The starting design was a nanobody, modelled with its CDR loops and part of its framework against elongation factor 1-beta from Candidatus Pacearchaeota. Structures and binding changes alike came from computation, and none was measured.

Target sequence: MIIAQLKVMPSSPEDDLTKIESNVTKKLEELEAKLHKNERQPIAFGLNALIFTILWPDKRSLDIVEEEIAKIDNVQSAEIIDARRAVG

Starting nanobody, numbered sequentially along the chain: EVQLVESGGGLVQTGGSLRLSCTASGSDYKVIVIGWYRQVPGTQYELVAGIFATGGLMYEDSVKGRFTISRDNAKNTLYLQMNSLKPEDTGMYYCAGIYLGIDGVSWGQGTQVTVSS

The two are predicted to dock like this:
Amino acid sequence: MIIAQLKVMPSSPEDDLTKIESNVTKKLEELEAKLHKNERQPIAFGLNALIFTILWPDKRSLDIVEEEIAKIDNVQSAEIIDARRAVG
Amino acid sequence: EVQLVESGGGLVQTGGSLRLSCTASGSDYKVIVIGWYRQVPGTQYELVAGIFATGGLMYEDSVKGRFTISRDNAKNTLYLQMNSLKPEDTGMYYCAGIYLGIDGVSWGQGTQVTVSS
């Protein structure tokens, strides 16, 4: 299993963060990722980065996560910013 | 890395105008949002205006109707047209941007705006 952090940037400071978090969580479940936690990180210009920590299968590419999450309404970008093995 | 360089600050009388410029260099990165912050020394940084890659605009309430943010993508240059200036607009103005693939906020060095009464 891989522990990965997905950074999601909303498209506008006026976007409903709770709704984006819900939509991302739903898509992660559809992709069979196990959500460990999510958190909001204020940056600037009223934007919050949304950081999702997920468990992901070793043999499966994380590219699909970035691609599918970036398609969600009001998501400007989705990027895996950290990935490490969860099991030694 | 992105380098942001501001220009166009100066001394102006109340009611006057200034146009600030911010040129981005050394970057192939896509902007997420770019804009202006200002600070009177010893105070918190205050958002002035921002323009999102999606075209969305934001302005701090006290500058709405007086300041206009715009961007020339071909020149990699951001502008702030500041009209009807007031003494309370005095401060150091910083260009700031969030870029895809760069962690955190990229800041310029600042340009001083001083509005005399």
């Amino acid at each position: 299993m891989i522990i990965a952090q997905l950074k999601v940037m909303p498209s506008s400071p006026e976007d409903d963060l709770t709704k984006i978090e819900s939509n991302v969580t739903k898509k992660l479940e559809e992709l069979e990722a196990k959500l460990h936690k999510n958190e909001r990180q204020p940056i600037a210009f009223g934007l919050n980065a949304l950081i999702f920590t997920i468990l992901w299968p070793d043999k499966r590419s994380l590219d699909i996560v970035e691609e599918e999450i970036a398609k969600i309404d009001n998501v400007q970008s989705a990027e895996i910013i950290d990935a490490r093995r969860a099991v030694g | 890395e992105v380098q942001l360089v501001e220009s166009g600050g100066g001394l102006v009388q109340t009611g006057g105008s200034l146009r600030l410029s911010c040129t981005a260099s050394g970057s192939d990165y896509k902007v997420i949002v770019i804009g202006w912050y200002r600070q009177v020394p010893g105070t918190q940084y205050e958002l002035v205006a921002g323009i999102f890659a999606t075209g969305g605009l934001m302005y701090e309430d006290s500058v709405k109707g007086r300041f206009t943010i715009s961007r020339d993508n071909a020149k990699n240059t951001l502008y702030l047209q500041m009209n009807s200036l007031k003494p309370e607009d005095t401060g150091m103005y910083y260009c700031a941007g969030i870029y895809l693939g760069i962690d955190g906020v990229s800041w310029g060095q600042g340009t001083q705006v001083t509005v005399s009464s």

The nanobody's Val33, Tyr37, Leu47, Met58 and Ala96 gathered around target Phe45, with Tyr37 also hydrogen bonding to its backbone. In CDR1, Ile32 rested on target Gln76, and in CDR2, Phe52 lay against target Pro13 and Leu47. In CDR3, Ile98 and Val105 met target Ile43, while Asp103 formed a salt bridge with target Lys7. All substitutions were made in the nanobody.

The first mutant, with leucine in place of Gly56 and isoleucine in place of Leu57, was scored against the starting design, and its predicted binding was better. Neither CDR2 position had held a steady contact. Leu56 now reached target Pro13 and Glu14, and Thr54 settled on target Ser11, while Ile57 stayed clear. Added nonpolar contact with the proline is a plausible reason, though the substitutions were not separated. Both were carried forward as the running best.

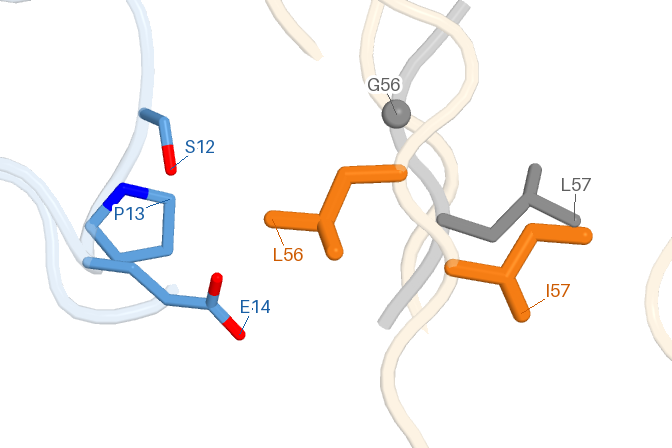
Leu56 and Ile57 with target Ser12, Pro13 and Glu14; in close-ups, old side chains are gray, new ones orange and target residues blue. Each close-up shows one of several predicted models, with close polar atoms joined by dashes; only those that persist from model to model count as bonds in the text.

Binding was evaluated for histidine in place of Gly50 with phenylalanine in place of Ala96, a pair predicted to hurt it badly. Gly50 had grazed target Phe45 and Ala96 had sat against it. The mutant could not be docked reliably, perhaps because the added rings occupied the space Phe45 needed.

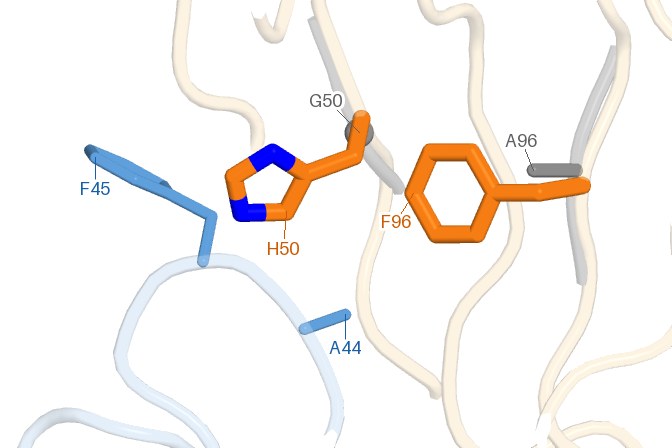
His50 and Phe96 with target Ala44 and Phe45.

Leucine in place of Phe52 was flagged as probably looser than the running best. The ring had covered target Pro13 and Leu47, whereas leucine only brushed the target's Ser11 to Pro13 loop. Val33 picked up target Leu47, but Thr54 and Leu56 lost their contacts, suggesting that the ring helped seat CDR2.

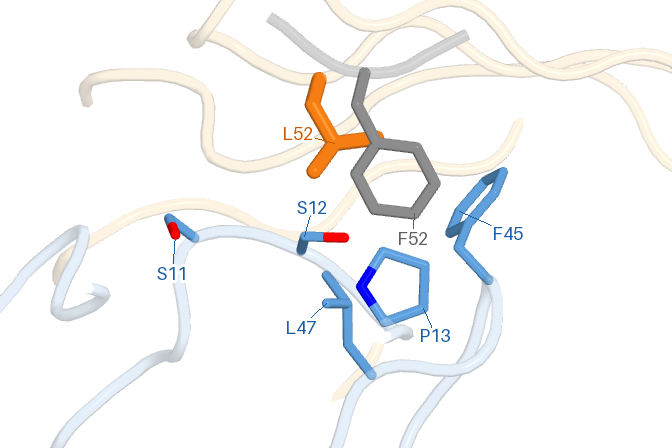
Leu52 with target Ser11, Ser12, Pro13, Phe45 and Leu47.

There was reason to expect that threonine in place of Ile98 made binding much weaker. This CDR3 position kept target Ile43 but let go of Ala44. A shorter, more polar side chain presumably covered that greasy strand poorly.

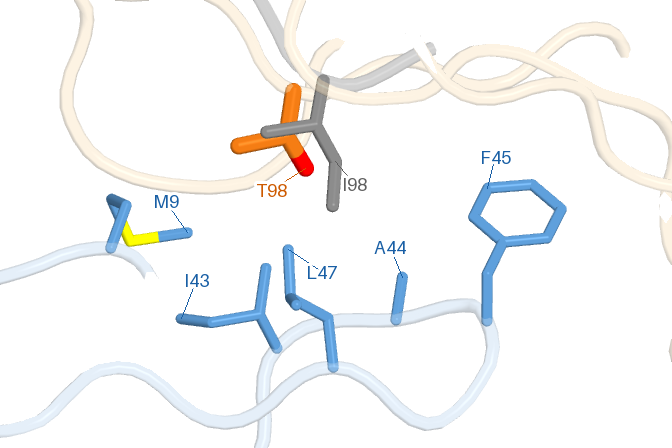
Thr98 with target Met9, Ile43, Ala44, Phe45 and Leu47.

Against the running best, isoleucine in place of Phe52 likely lost on binding by a wide margin. It only skimmed the target's Ser11 to Pro13 loop and Gln76. Again Val33 gained target Leu47 while Thr54 and Leu56 came away, so hydrophobicity alone seemed unable to replace a flat ring.

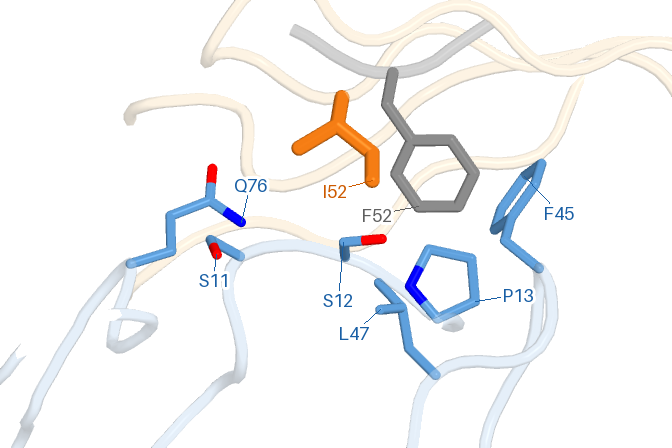
Ile52 with target Ser11, Ser12, Pro13, Phe45, Leu47 and Gln76.

With lysine in place of Ile32, much predicted affinity was lost. Lysine kept isoleucine's contacts with target Met9 and Gln76, and added target Leu47 and a hydrogen bond to the Pro10 backbone, although Thr54 left target Ser11. The added contacts do not explain the result; burying a charge beside nonpolar side chains may have been costly.

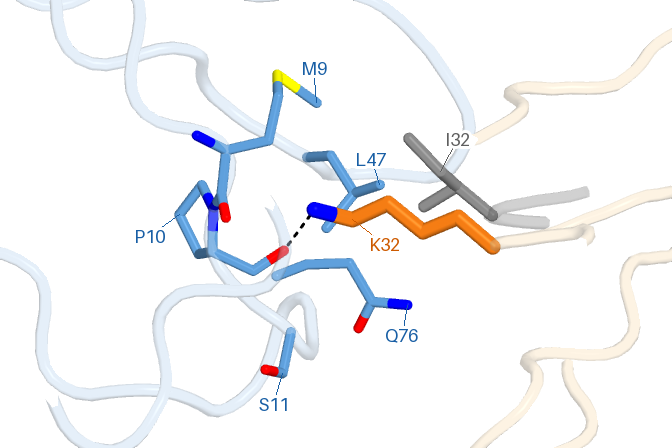
Lys32 with target Met9, Pro10, Ser11, Leu47 and Gln76.

A mutant with isoleucine in place of Gly50 and asparagine in place of Phe52 was scored next, and its predicted binding was far worse. No dependable arrangement emerged. Crowding beside target Phe45 or losing the ring over target Pro13 and Leu47 could each have contributed.

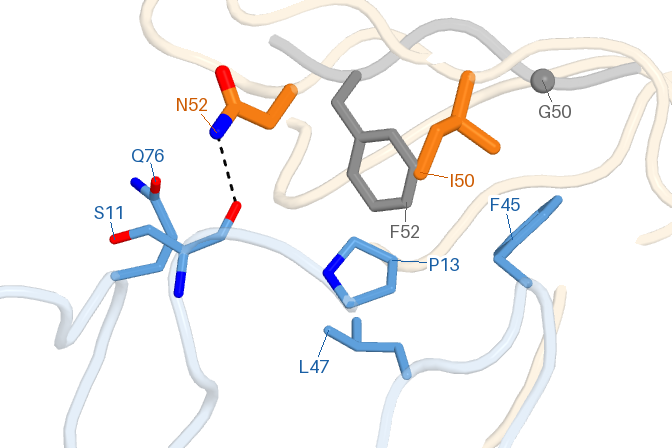
Ile50 and Asn52 with target Ser11, Pro13, Phe45, Leu47 and Gln76.

Phenylalanine in place of Gly50 with serine in place of Asp103 was evaluated and predicted to hurt binding greatly. Phe50 reached target Pro13 and Phe45, Phe52 gained target Ser11 and Ser12, and Ile32 made a backbone hydrogen bond to target Gln76. However, Thr54 and Leu56 disengaged, and serine gave up the salt bridge to target Lys7. The new ring may have displaced CDR2, but the two effects could not be separated.

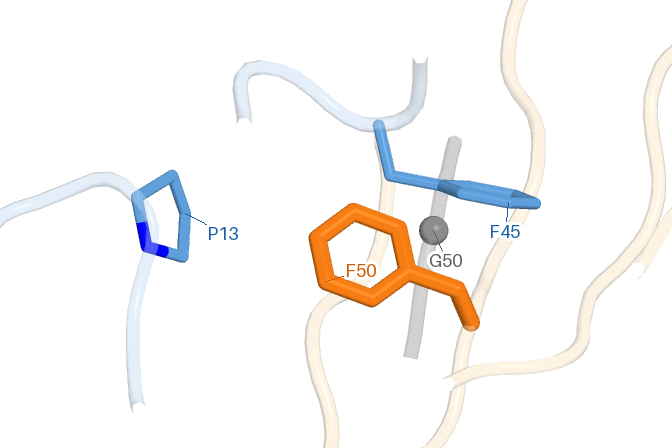
Phe50 with target Pro13 and Phe45.

Phenylalanine in place of Val33 was probably far looser than the running best. Valine had fitted against target Phe45, and the mutant found no convincing placement. That wall of the pocket apparently had no room for a ring.

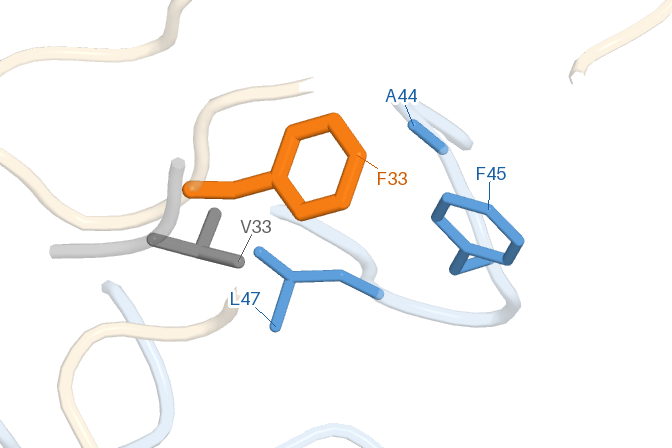
Phe33 with target Ala44, Phe45 and Leu47.

Tryptophan in place of Val33 with phenylalanine in place of Ile34 was expected to make binding much weaker. Valine had pressed on target Phe45, while isoleucine had scarcely reached it. The complex was again uncertain, consistent with crowding at position 33, though Phe34 may have contributed.

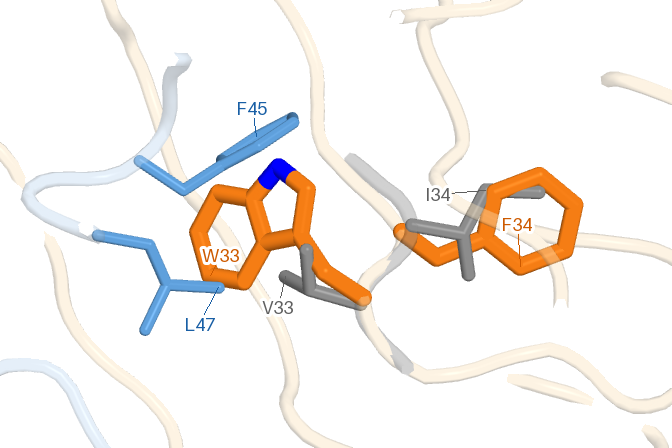
Trp33 and Phe34, laid onto the earlier design's pose, with target Phe45 and Leu47.

Against the running best, lysine in place of Leu100 likely won on binding. Leucine had only grazed target Gln76 and Ser77. Lysine lay along both and hydrogen bonded to the Gln76 backbone, while neighbouring Gly101 gained a backbone hydrogen bond to target Glu79. A long, positive side chain seemed to suit this polar, acidic edge, and it joined the running best.

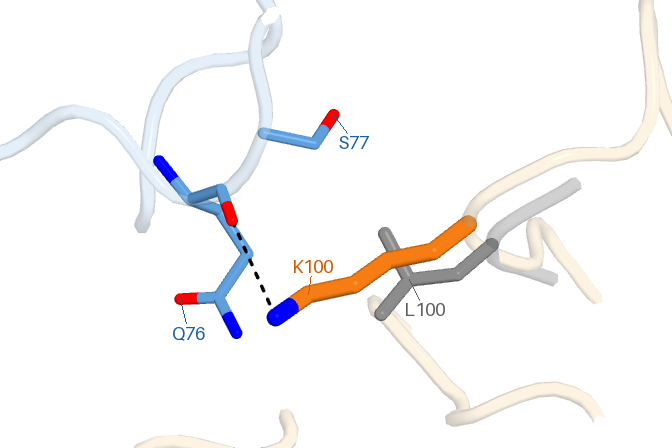
Lys100 with target Gln76 and Ser77.

As a result of threonine in place of Gly35 and arginine in place of Gly101, predicted affinity fell sharply. Gly35 had bordered target Phe45, Gly101 had bonded to target Glu79, and the mutant could not be placed with confidence. Either pocket crowding or reduced CDR3 flexibility might have been responsible.

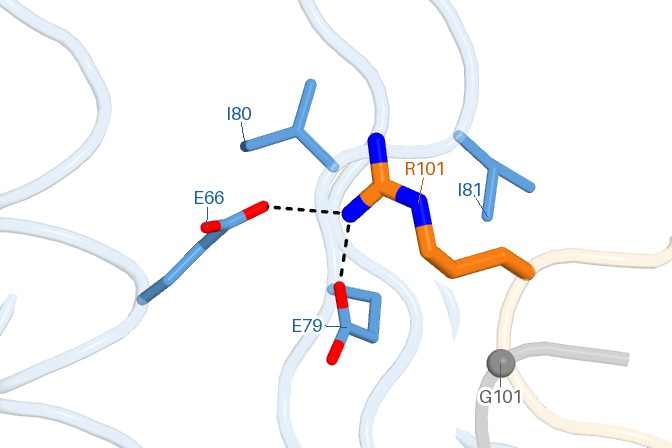
Arg101 with target Glu66, Glu79, Ile80 and Ile81.

The mutant with tyrosine in place of Phe52 was scored against the running best, and its predicted binding was better. The ring gave up target Ser12, kept Pro13 and Leu47, and now both touched Phe45 and hydrogen bonded to its backbone. Val33 gained target Leu47, Met58 moved from target Phe45 to Pro13, and Lys100 traded target Gln76 for Glu79. Tyrosine apparently preserved the aromatic fit while adding a polar anchor, and it was carried forward.

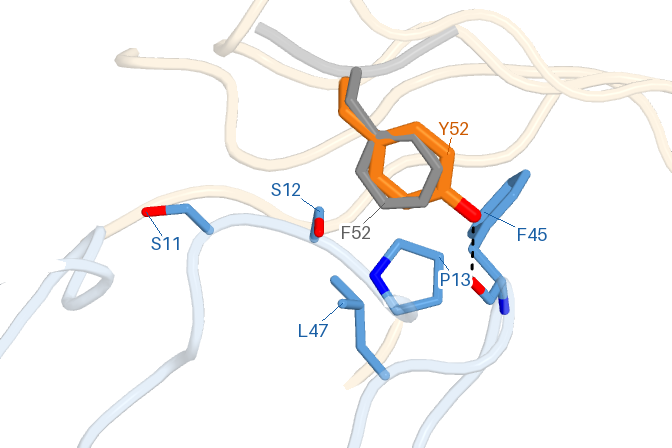
Tyr52 with target Ser11, Ser12, Pro13, Phe45 and Leu47.

Binding was evaluated for glutamine in place of Gly35 with isoleucine in place of Tyr52, which were predicted to hurt it severely. The model offered no trustworthy complex. The pair added bulk beside target Phe45 and removed the ring that had bonded to its backbone, and either could have mattered.

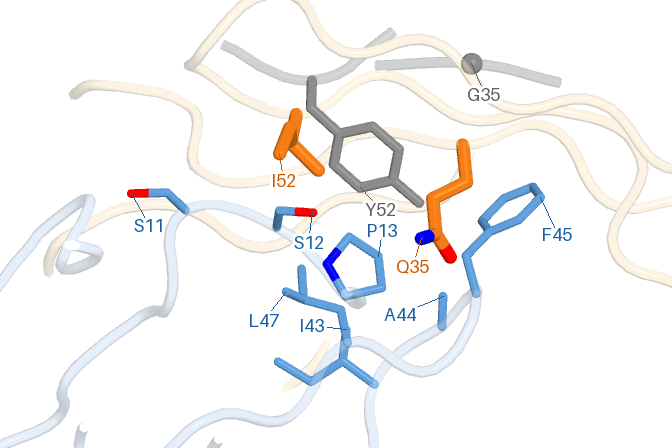
Gln35 and Ile52 with target Ser11, Ser12, Pro13, Ile43, Ala44, Phe45 and Leu47.

Proline in place of Asp103 was probably indistinguishable from the running best. By now the aspartate hardly reached target Lys7, so there seemed little to lose. Proline made no lasting contact, Lys100 slipped off target Glu79, and the substitution was not kept.

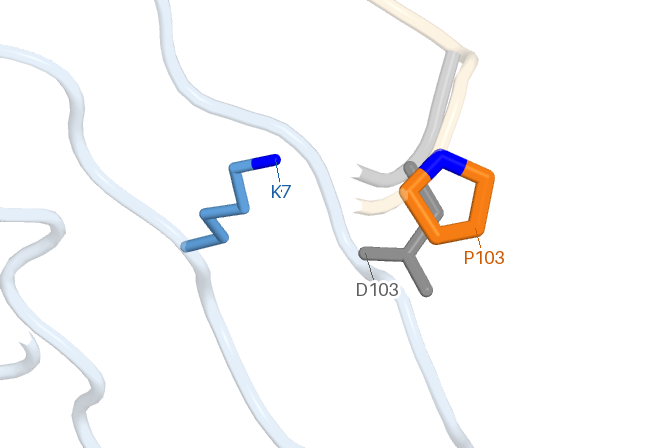
Pro103 with target Lys7.

There was reason to expect that glutamate in place of Ile34 made binding neither stronger nor weaker. Both residues were only marginally near target Phe45, suggesting that this side chain pointed away from the interface. Isoleucine stayed.

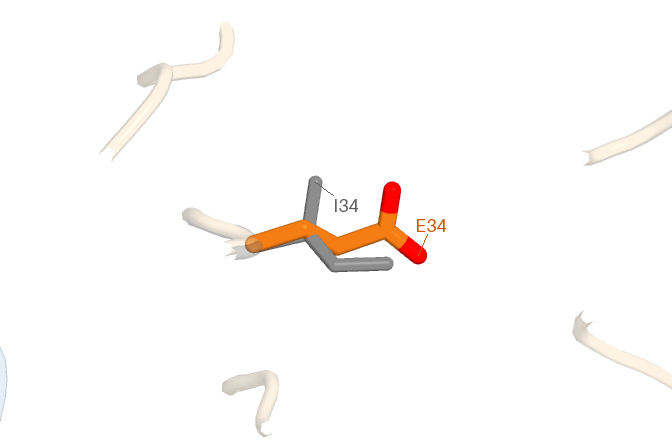
Glu34, with no target residue close enough to be drawn.

Against the running best, asparagine in place of Asp28 with leucine in place of Met58 likely tied on binding. Position 28 in CDR1 had no steady contact either way, and leucine rested on target Pro13 as methionine had. Neither was adopted.

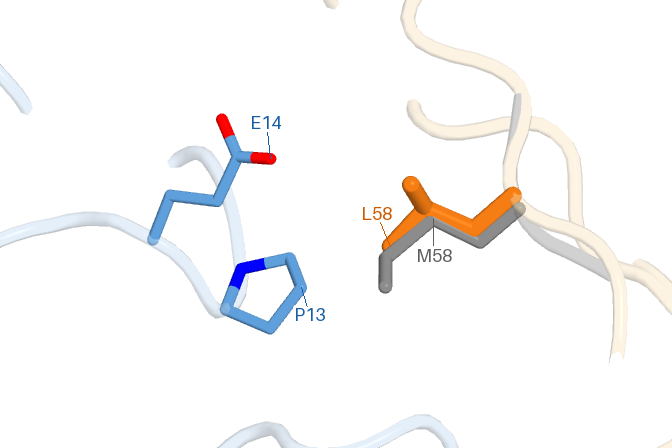
Leu58 with target Pro13 and Glu14.

With leucine in place of Met58 alone, predicted affinity was neither gained nor lost. The contact with target Pro13 persisted, so either nonpolar side chain appeared adequate, and methionine remained.

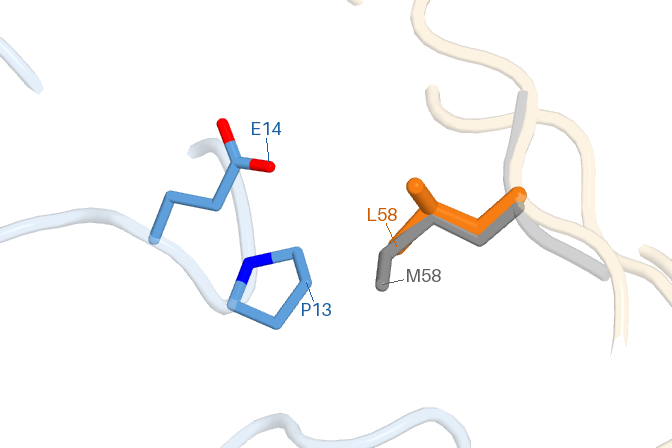
Leu58 as a single substitution, with target Pro13 and Glu14.

The mutant with phenylalanine in place of Gly35 was scored, and its predicted binding was far worse. Glycine had lain just at the edge of target Phe45, and the mutant had no reliable docking. This lone substitution suggested that the absence of a side chain left room for the target's ring.

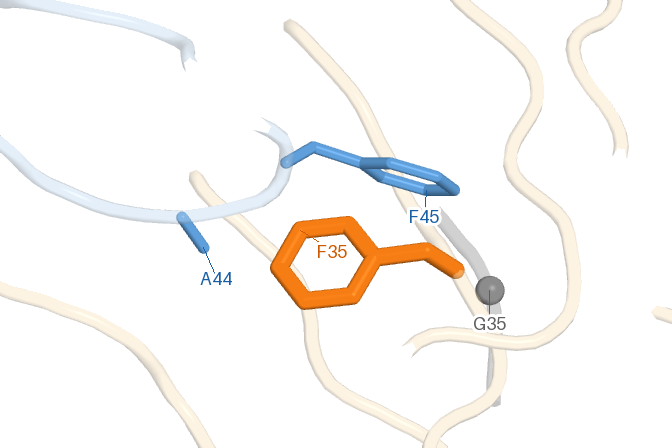
Phe35 with target Ala44 and Phe45.

The overall best design carried tyrosine in place of Phe52, leucine in place of Gly56, isoleucine in place of Leu57 and lysine in place of Leu100. It was predicted to bind far better than the start, with a confidently modelled interface.

Final sequence: EVQLVESGGGLVQTGGSLRLSCTASGSDYKVIVIGWYRQVPGTQYELVAGIYATGLIMYEDSVKGRFTISRDNAKNTLYLQMNSLKPEDTGMYYCAGIYKGIDGVSWGQGTQVTVSS

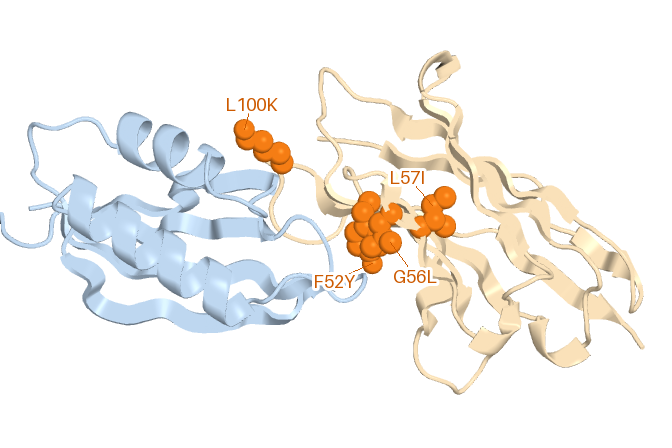
The whole final complex, with the target pale blue, the nanobody pale orange and side chains that differ from the start as orange spheres.

Above all, the predictions favored an uncrowded pocket for target Phe45, lined by the nanobody's Val33, Tyr37, Leu47 and Ala96. Every mutant that enlarged positions 33, 35, 50 or 96 fared much worse, although only 33 and 35 were tested alone. Position 52 called for an aromatic ring over target Pro13 and Leu47, preferably tyrosine, which could also bond to the Phe45 backbone.

Around that core, the predictions favored nonpolar side chains at 56 and 58 against target Pro13, isoleucine at 32 and 98 over target Met9 and its neighbours, and lysine at 100, with Gly101 beside it, near target Ser77 and Glu79. Positions 28, 34 and 103 tolerated some change without benefit. The things to avoid were bulk in the pocket, an aliphatic residue at 52, a positive charge at 32 and a short, polar side chain at 98.